A binder for this site on bacterial 3-methyl-2-oxobutanoate hydroxymethyltransferase faces a mixed chemical problem. Greasy side chains lie among arginines and acidic residues, and covering the first risks stripping water from the second. Every structure and every change in binding here comes from prediction, not experiment.

The target sequence is: MSKPIMVSSHVLATTAKEASFRLDYPLAFARSTRVIAFDDAAEAVVRRIADNPWGQAQFYTVSDTGVELFTLDGETRLMEAEIEHSDSIIFVATNGIKPDATWAVGKAAWERSIMTAGLLMLNEGDLESSTLAAIRPHCRILLVPADEDDLFQLLVAIRA

The starting binder, a 79-residue miniprotein, is: QFLLIIIRRDGDDDDDDEEAMLQELKKILKKKKGKGSLSASLLFIQEPNPYDGVDEEENDKKTKKYLKIINELRKEAKQ

Predicted structure:
Amino acid sequence: MSKPIMVSSHVLATTAKEASFRLDYPLAFARSTRVIAFDDAAEAVVRRIADNPWGQAQFYTVSDTGVELFTLDGETRLMEAEIEHSDSIIFVATNGIKPDATWAVGKAAWERSIMTAGLLMLNEGDLESSTLAAIRPHCRILLVPADEDDLFQLLVAIRA
Amino acid sequence: QFLLIIIRRDGDDDDDDEEAMLQELKKILKKKKGKGSLSASLLFIQEPNPYDGVDEEENDKKTKKYLKIINELRKEAKQ
Repeated sequence: MSKPIMVSSHVLATTAKEASFRLDYPLAFARSTRVIAFDDAAEAVVRRIADNPWGQAQFYTVSDTGVELFTLDGETRLMEAEIEHSDSIIFVATNGIKPDATWAVGKAAWERSIMTAGLLMLNEGDLESSTLAAIRPHCRILLVPADEDDLFQLLVAIRA
Repeated sequence: QFLLIIIRRDGDDDDDDEEAMLQELKKILKKKKGKGSLSASLLFIQEPNPYDGVDEEENDKKTKKYLKIINELRKEAKQ
């Protein structure tokens, strides 16, 4: 027996369109943010960003299955427990992405109504179809291409 | 170079955290455009919930569609 899902695309489109035209105005921000690197190149970016005095952001890598998150200090956490009270999750990925992990984290976030955003960081190379397929369905908002400064500025802006 | 924001709409509920994130990403895009020849595009994508059942054909079809759009935008930005 599936849960009914109500969809009203015209409401979402109108809201987003209105926001894009009107103002930079004060907004309610995500206060607790989980930043998750899904491959080795993304891990390097996340480690550099984490070397700043964030108040509300926590940074992780992820197991191949997505069942576990690893703090940058090497502690192992159960992914579902670690995201349980977060306001948002930021997926950081490149062409080396772990597709089972993105699916697991994405599904867990969706079940908990946690907002997901993605930063897909591409060097000079082409975007691989398998990479886009692995991340796209799980992100409410996806920035392609993104760079390290985009992650830094986003975290500053949401007061993480 | 260009930036592409893809907004996936798989539900009708307005999420304050989503709107806040979108506003901050728009500010980031404005800042990057002010640094030079960056162009940016917004795509509004309406998609059903991907977790209510796996339709691999539909997901593959959508991925190919979006990849084509992304590659065309990247090609135009290099001109």

Each mutant is built on the incumbent, the best design so far. Replacements are always in the binder, and the partners they touch belong to the target.

The first mutant changes threonine 63 to aspartate in the second helix, where threonine rests against the target's Leu132 and Ala133. Predicted binding with this replacement holds, and the starting design stays. Asp63 forms a salt bridge with Arg136 but leaves Leu132, so gain and loss may cancel.

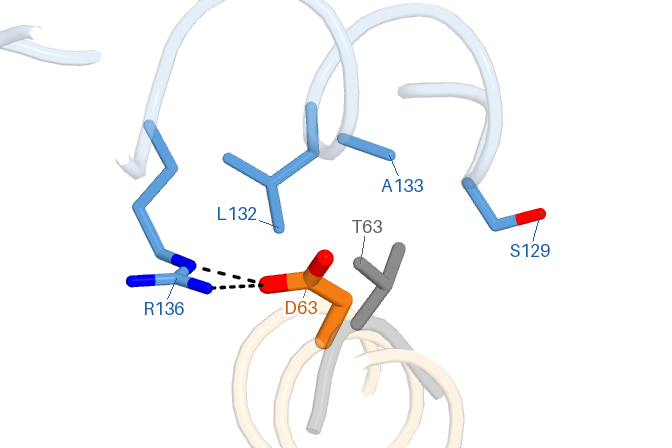
Threonine 63 to aspartate near Leu132, Ala133 and Arg136, with the old side chain gray, the new one orange and target residues blue. Each close-up shows one of several predicted models, with close polar atoms joined by dashes; only those that persist from model to model count as bonds in the text.

Next come isoleucine 6 to alanine, arginine 8 to phenylalanine, aspartate 12 to alanine and tyrosine 51 to alanine. The first three have little or no target contact, whereas Tyr51, in a loop, lies against Trp103 and Trp110 and hydrogen-bonds to Gly106 and His138. With these replacements, the modelled complex stays about as stable as before, and none is kept. Ala51 touches only Trp110, but the binder's Pro50 and Val54 move onto the tryptophans, perhaps compensating.

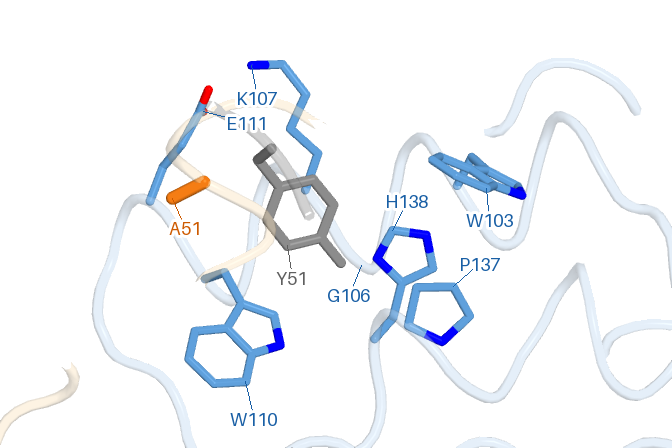
Tyrosine 51 to alanine beside the target's Trp103, Trp110 and His138.

Another mutant combines isoleucine 6 to tyrosine, aspartate 12 to serine, glutamate 24 to threonine and tyrosine 51 to proline. Besides Tyr51, only Glu24 has a firm contact, with Ala157. Relative to the incumbent, these make the predicted interaction neither stronger nor weaker, and are dropped. Thr24 still meets Ala157 and Pro51 both tryptophans, suggesting that the tyrosine's hydrogen bonds are dispensable.

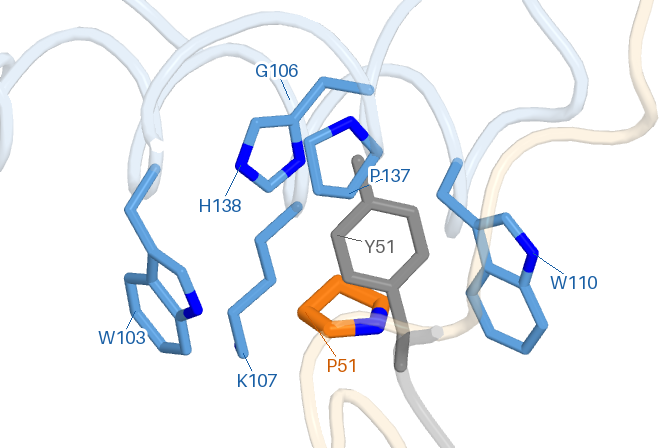
Tyrosine 51 to proline beside the target's Trp103, Lys107 and Trp110.

Tyrosine 51 to alanine returns with aspartate 14 to leucine, proline 48 to asparagine and leucine 67 to methionine. Loop residues 14 and 48 have no lasting contacts; Leu67, in the second helix, touches Leu127, Ser129 and Leu132. This mutant is predicted to bind more strongly and becomes the incumbent. Met67 also reaches Glu128, and the binder resettles with its first strand hydrogen-bonded along the target's backbone from Arg140 to Val144. That pairing may explain the gain, but no single replacement can be credited.

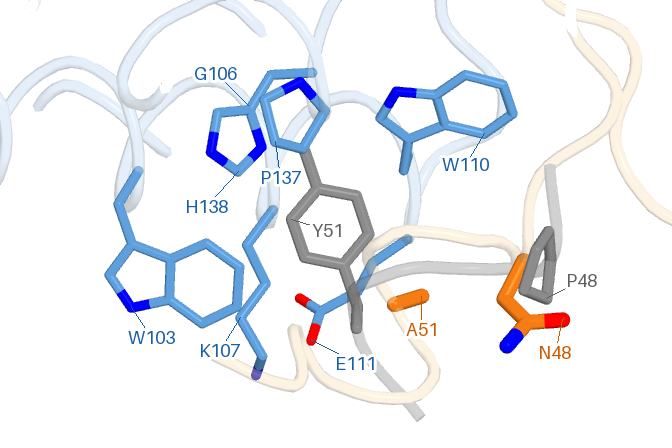
Tyrosine 51 to alanine and proline 48 to asparagine, with the target's Trp103, Trp110 and His138.

Glutamate 18 to glutamine and lysine 62 to glutamate follow, one in each helix. Glu18 touches Met115 and pairs with Arg140, while Lys62 lies against Arg136. With both present, the binder's hold is expected to loosen, so they are discarded. Glu62 stays against Arg136, but Gln18 instead hydrogen-bonds to the backbone of Ser113. The lost salt bridge and frayed strand pairing are plausible causes.

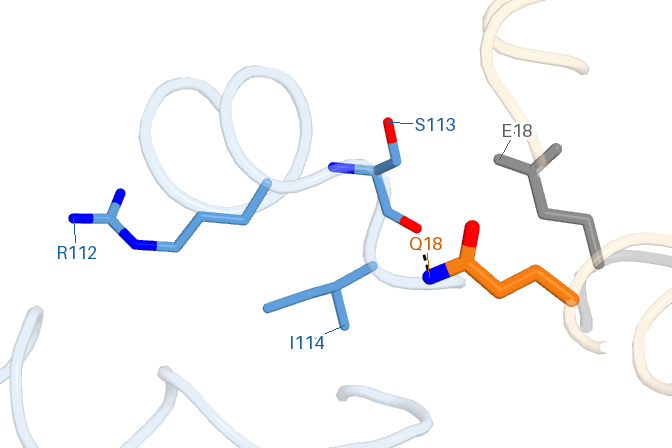
Glutamate 18 to glutamine near the target's Ser113, with the old binder overlaid on the new pose.

Isoleucine 7 to tryptophan alters a first-strand residue that touches Arg136 and shares backbone hydrogen bonds with Arg140. The mutant is a worse predicted binder than the incumbent, which stands. Trp7 only grazes the target's distant Pro4 and the strand loses its pairing, as though the large ring cannot fit that arrangement.

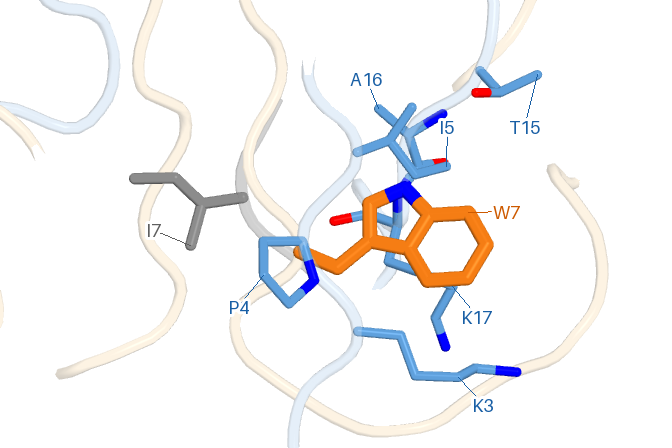
Isoleucine 7 to tryptophan near the target's Pro4, with the old binder overlaid on the new pose.

Threonine 63 to aspartate now accompanies glutamate 47 to proline. Thr63 touches Ser129, Leu132 and Ala133, and the loop's Glu47 pairs with Arg136. Predicted binding improves greatly, and both carry forward. Asp63 takes over the salt bridge while keeping Leu132, and Pro47 merely brushes Arg140. The binder also repositions, its second strand replacing the first along the target's strand. Since Asp63 alone made no difference earlier, the gain probably depends on proline or the changed surroundings.

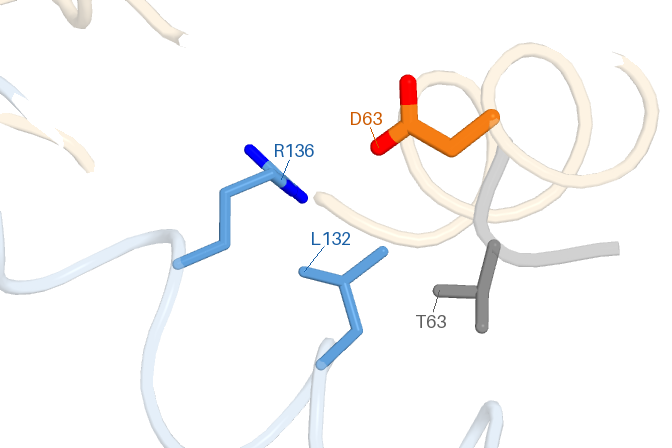
Threonine 63 to aspartate with the target's Leu132 and Arg136, the old binder overlaid on the new pose.

The next mutant carries arginine 9 to glutamate, leucine 22 to methionine, aspartate 60 to histidine and lysine 64 to threonine. Arg9 sits near the like-charged Arg136, Leu22 touches Ile141, Asp60 pairs with Arg136, and Lys64 skims Ser129. Owing to these replacements, the modelled complex weakens sharply, and they are rejected. Glu9 gains a bridge to Arg136, but His60 and Thr64 lose contact and Met22 scarcely reaches Ile141. Apparently a new charge pair from a loop cannot offset these losses from the helices.

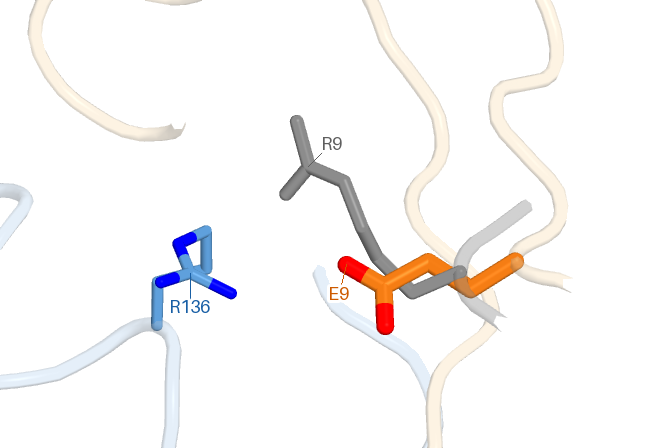
Arginine 9 to glutamate beside the target's Arg136.

Leucine 42 to valine shortens a second-strand residue whose backbone hydrogen-bonds to Val144. Relative to the incumbent, it makes the predicted interaction weaker and is dropped. The backbone bond survives, so this residue's contacts do not explain the result; elsewhere, the binder's Leu25 leaves Leu143.

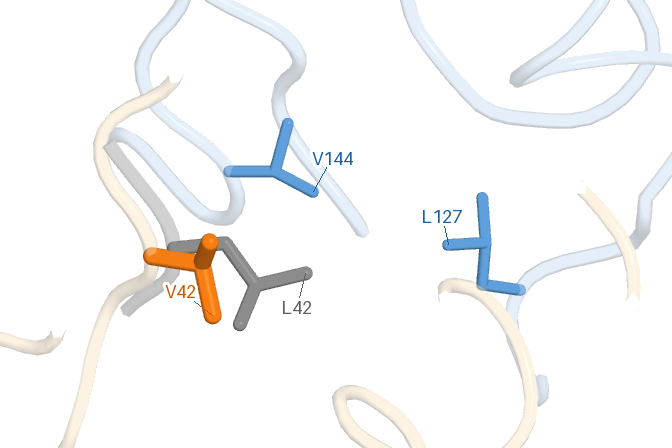
Leucine 42 to valine near the target's Leu127 and Val144.

Arginine 74 to leucine changes a second-helix residue that touches Leu122 and hydrogen-bonds to the backbone of Asn123 and Gly125. This mutant is computed to bind far less strongly, leaving the incumbent in place. Leu74 touches Leu122 and Pro145 but cannot donate side-chain hydrogen bonds, which this target loop seems to need.

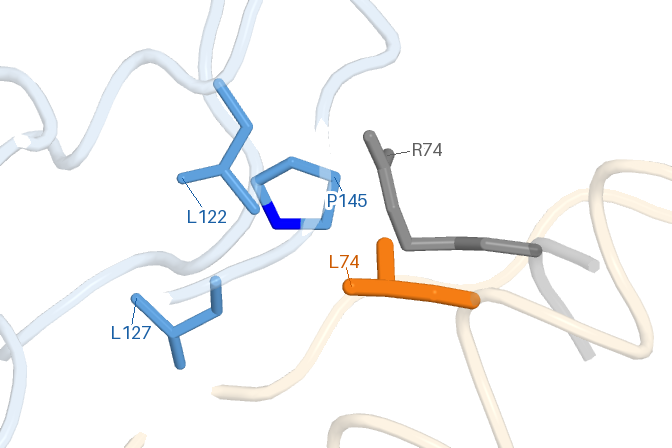
Arginine 74 to leucine with the target's Leu122, Leu127 and Pro145, the old binder overlaid on the new pose.

Glutamine 46 to methionine falls just beyond the second strand. Gln46 touches Arg136, Cys139 and Arg140, hydrogen-bonding to the backbone of Arg136 and, through its own backbone, to Arg140. With methionine present, the binder's hold is predicted to tighten, making this the incumbent. Met46 keeps the Arg140 bonds and lies against Arg136, while the binder's Val54 gains Pro137 and Ile70 gains Pro145. A flexible nonpolar chain may suit the arginine's hydrocarbon stem better than an amide does.

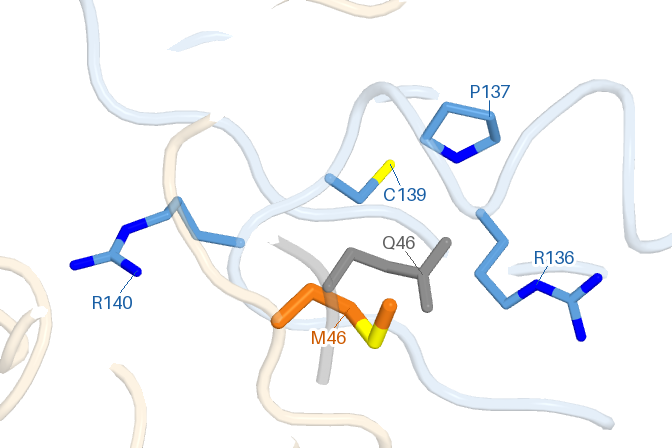
Glutamine 46 to methionine among the target's Arg136, Pro137, Cys139 and Arg140.

Glutamate 24 to threonine is now tried alone, where the first helix meets Ala157. The mutant is about as good a predicted binder as the incumbent, which stays. Thr24 only brushes Ala157 and nearby nonpolar residues, so the glutamate's charge seems unimportant.

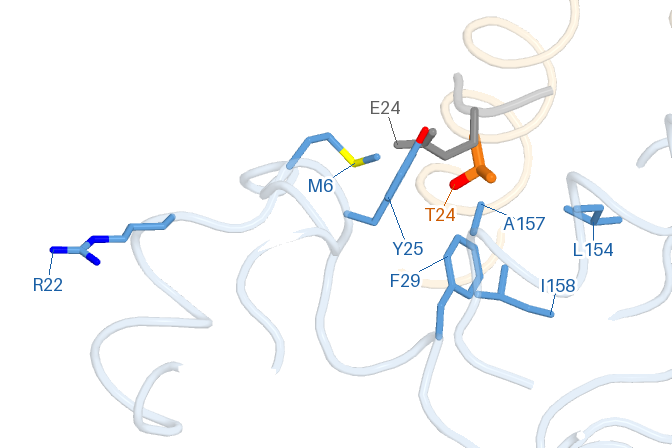
Glutamate 24 to threonine near the target's Phe29, Leu154, Ala157 and Ile158.

Isoleucine 70 to tryptophan enlarges a second-helix residue resting on Pro145. Predicted binding worsens greatly, and isoleucine stays. Trp70 reaches Leu122, Leu127 and Val144 and hydrogen-bonds to Asp126, yet the binder shifts, breaking its bonds from Ser41 to Pro145 and Glu56 to Arg136. The ring probably wedges the partners out of alignment.

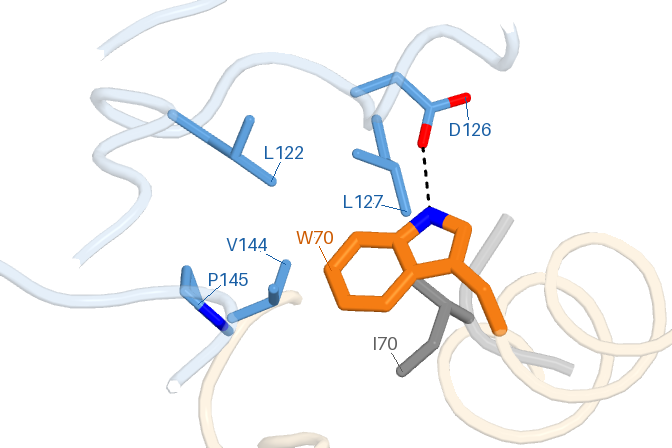
Isoleucine 70 to tryptophan among the target's Leu122, Asp126, Leu127 and Pro145, the old binder overlaid on the new pose.

Asparagine 49 to lysine changes a loop residue that grazes Trp110 and Pro137. The modelled complex stays about as stable as before, so the incumbent remains. Lys49 is just as loosely engaged, suggesting a peripheral position.

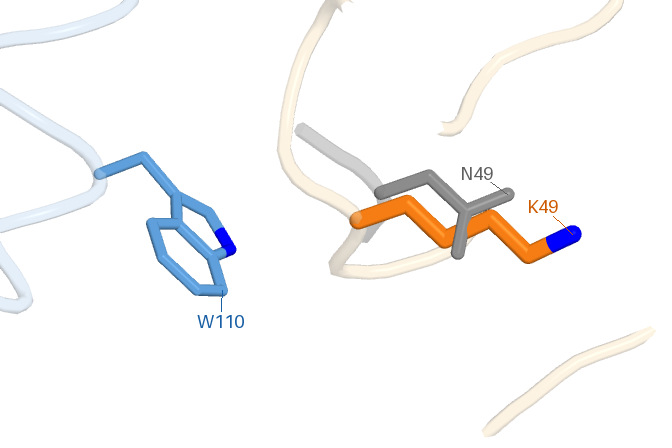
Asparagine 49 to lysine beside the target's Trp110.

Glutamate 18 to glycine and isoleucine 28 to arginine both alter the first helix. Glu18 touches Met115 and pairs with Arg140; Ile28 lies against Gln153 and Leu154. Relative to the incumbent, they make the predicted interaction much weaker and are discarded. Arg28 bridges to Asp149 and Asp150 but abandons Leu154, Gly18 loses its salt bridge, and the binder's Met21 and Leu22 leave Ile141. Lost nonpolar contact, and glycine's tendency to loosen helices, may outweigh the new charge pairs.

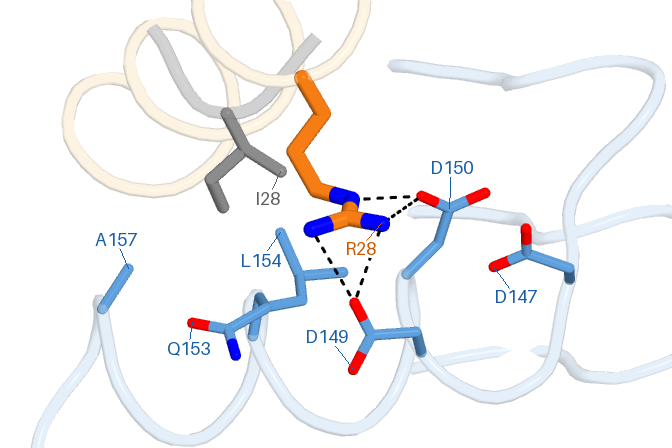
Isoleucine 28 to arginine near the target's Asp149, Asp150, Gln153 and Leu154.

Aspartate 17 to glutamate comes with lysine 62 to isoleucine. Asp17, in the first helix, touches the target's Phe29 and Met115, while Lys62 now has no lasting contact. This mutant is predicted to bind far less strongly and is rejected. Glu17 only skims the target's Arg31 and Met115, Ile62 stays unengaged, and salt bridges to Arg136 and Arg140 disappear as the binder moves. Either replacement could be responsible.

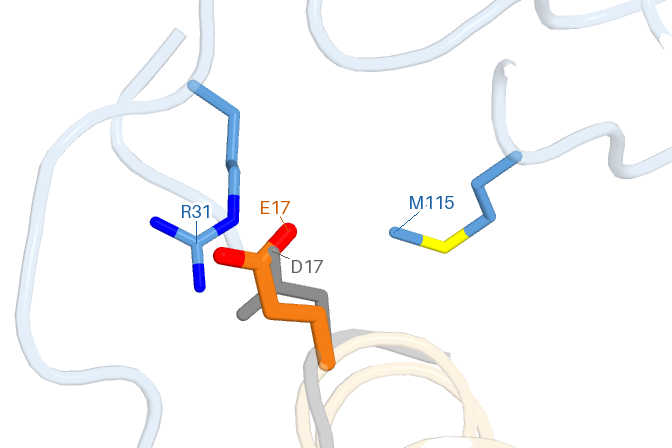
Aspartate 17 to glutamate near the target's Arg31 and Met115, the old binder overlaid on the new pose.

The best design is therefore the Met46 mutant, which also carries Leu14, Pro47, Asn48, Ala51, Asp63 and Met67. It is predicted to bind far better than the start, with a confidently modelled interface.

Its sequence is: QFLLIIIRRDGDDLDDDEEAMLQELKKILKKKKGKGSLSASLLFIMPNNPADGVDEEENDKKDKKYMKIINELRKEAKQ

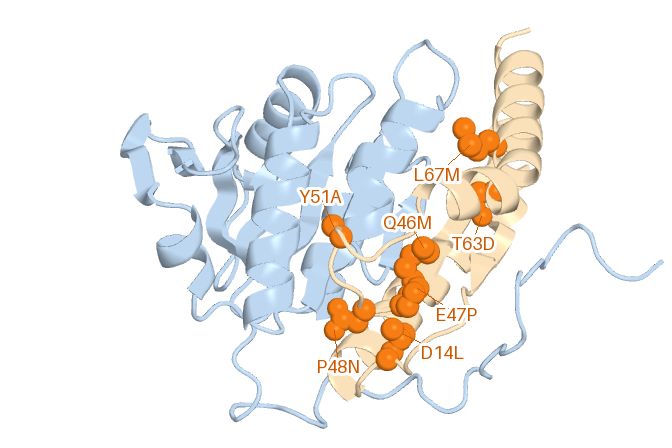
The final complex, with the target pale blue, the binder pale orange and side chains that differ from the start as orange spheres.

The predictions favor a binder whose residues 42 to 46 pair with the target's backbone from Arg140 to Val144, with leucine at 42, Phe44 against Leu132 and Leu142, and methionine at 46. Beside this strand, the binder's Met21, Leu22, Ile28 and Leu29 cover the greasy patch around Ile141, Leu143 and Leu154, while Met67 and Ile70 meet Leu127 and Pro145. Acidic residues answer the target's arginines: 56, 60 and 63 for Arg136, and 12 and 18 for Arg140. Position 74 favors arginine, with its hydrogen bonds to the target's backbone.

Binder positions 24, 49 and 51 appear tolerant. The predictions discourage tryptophan at 7 or 70, valine at 42 and leucine at 74. Less certainly, because those replacements come in groups, they also discourage removing the acids at 18 and 60 or trading nonpolar contact for extra salt bridges.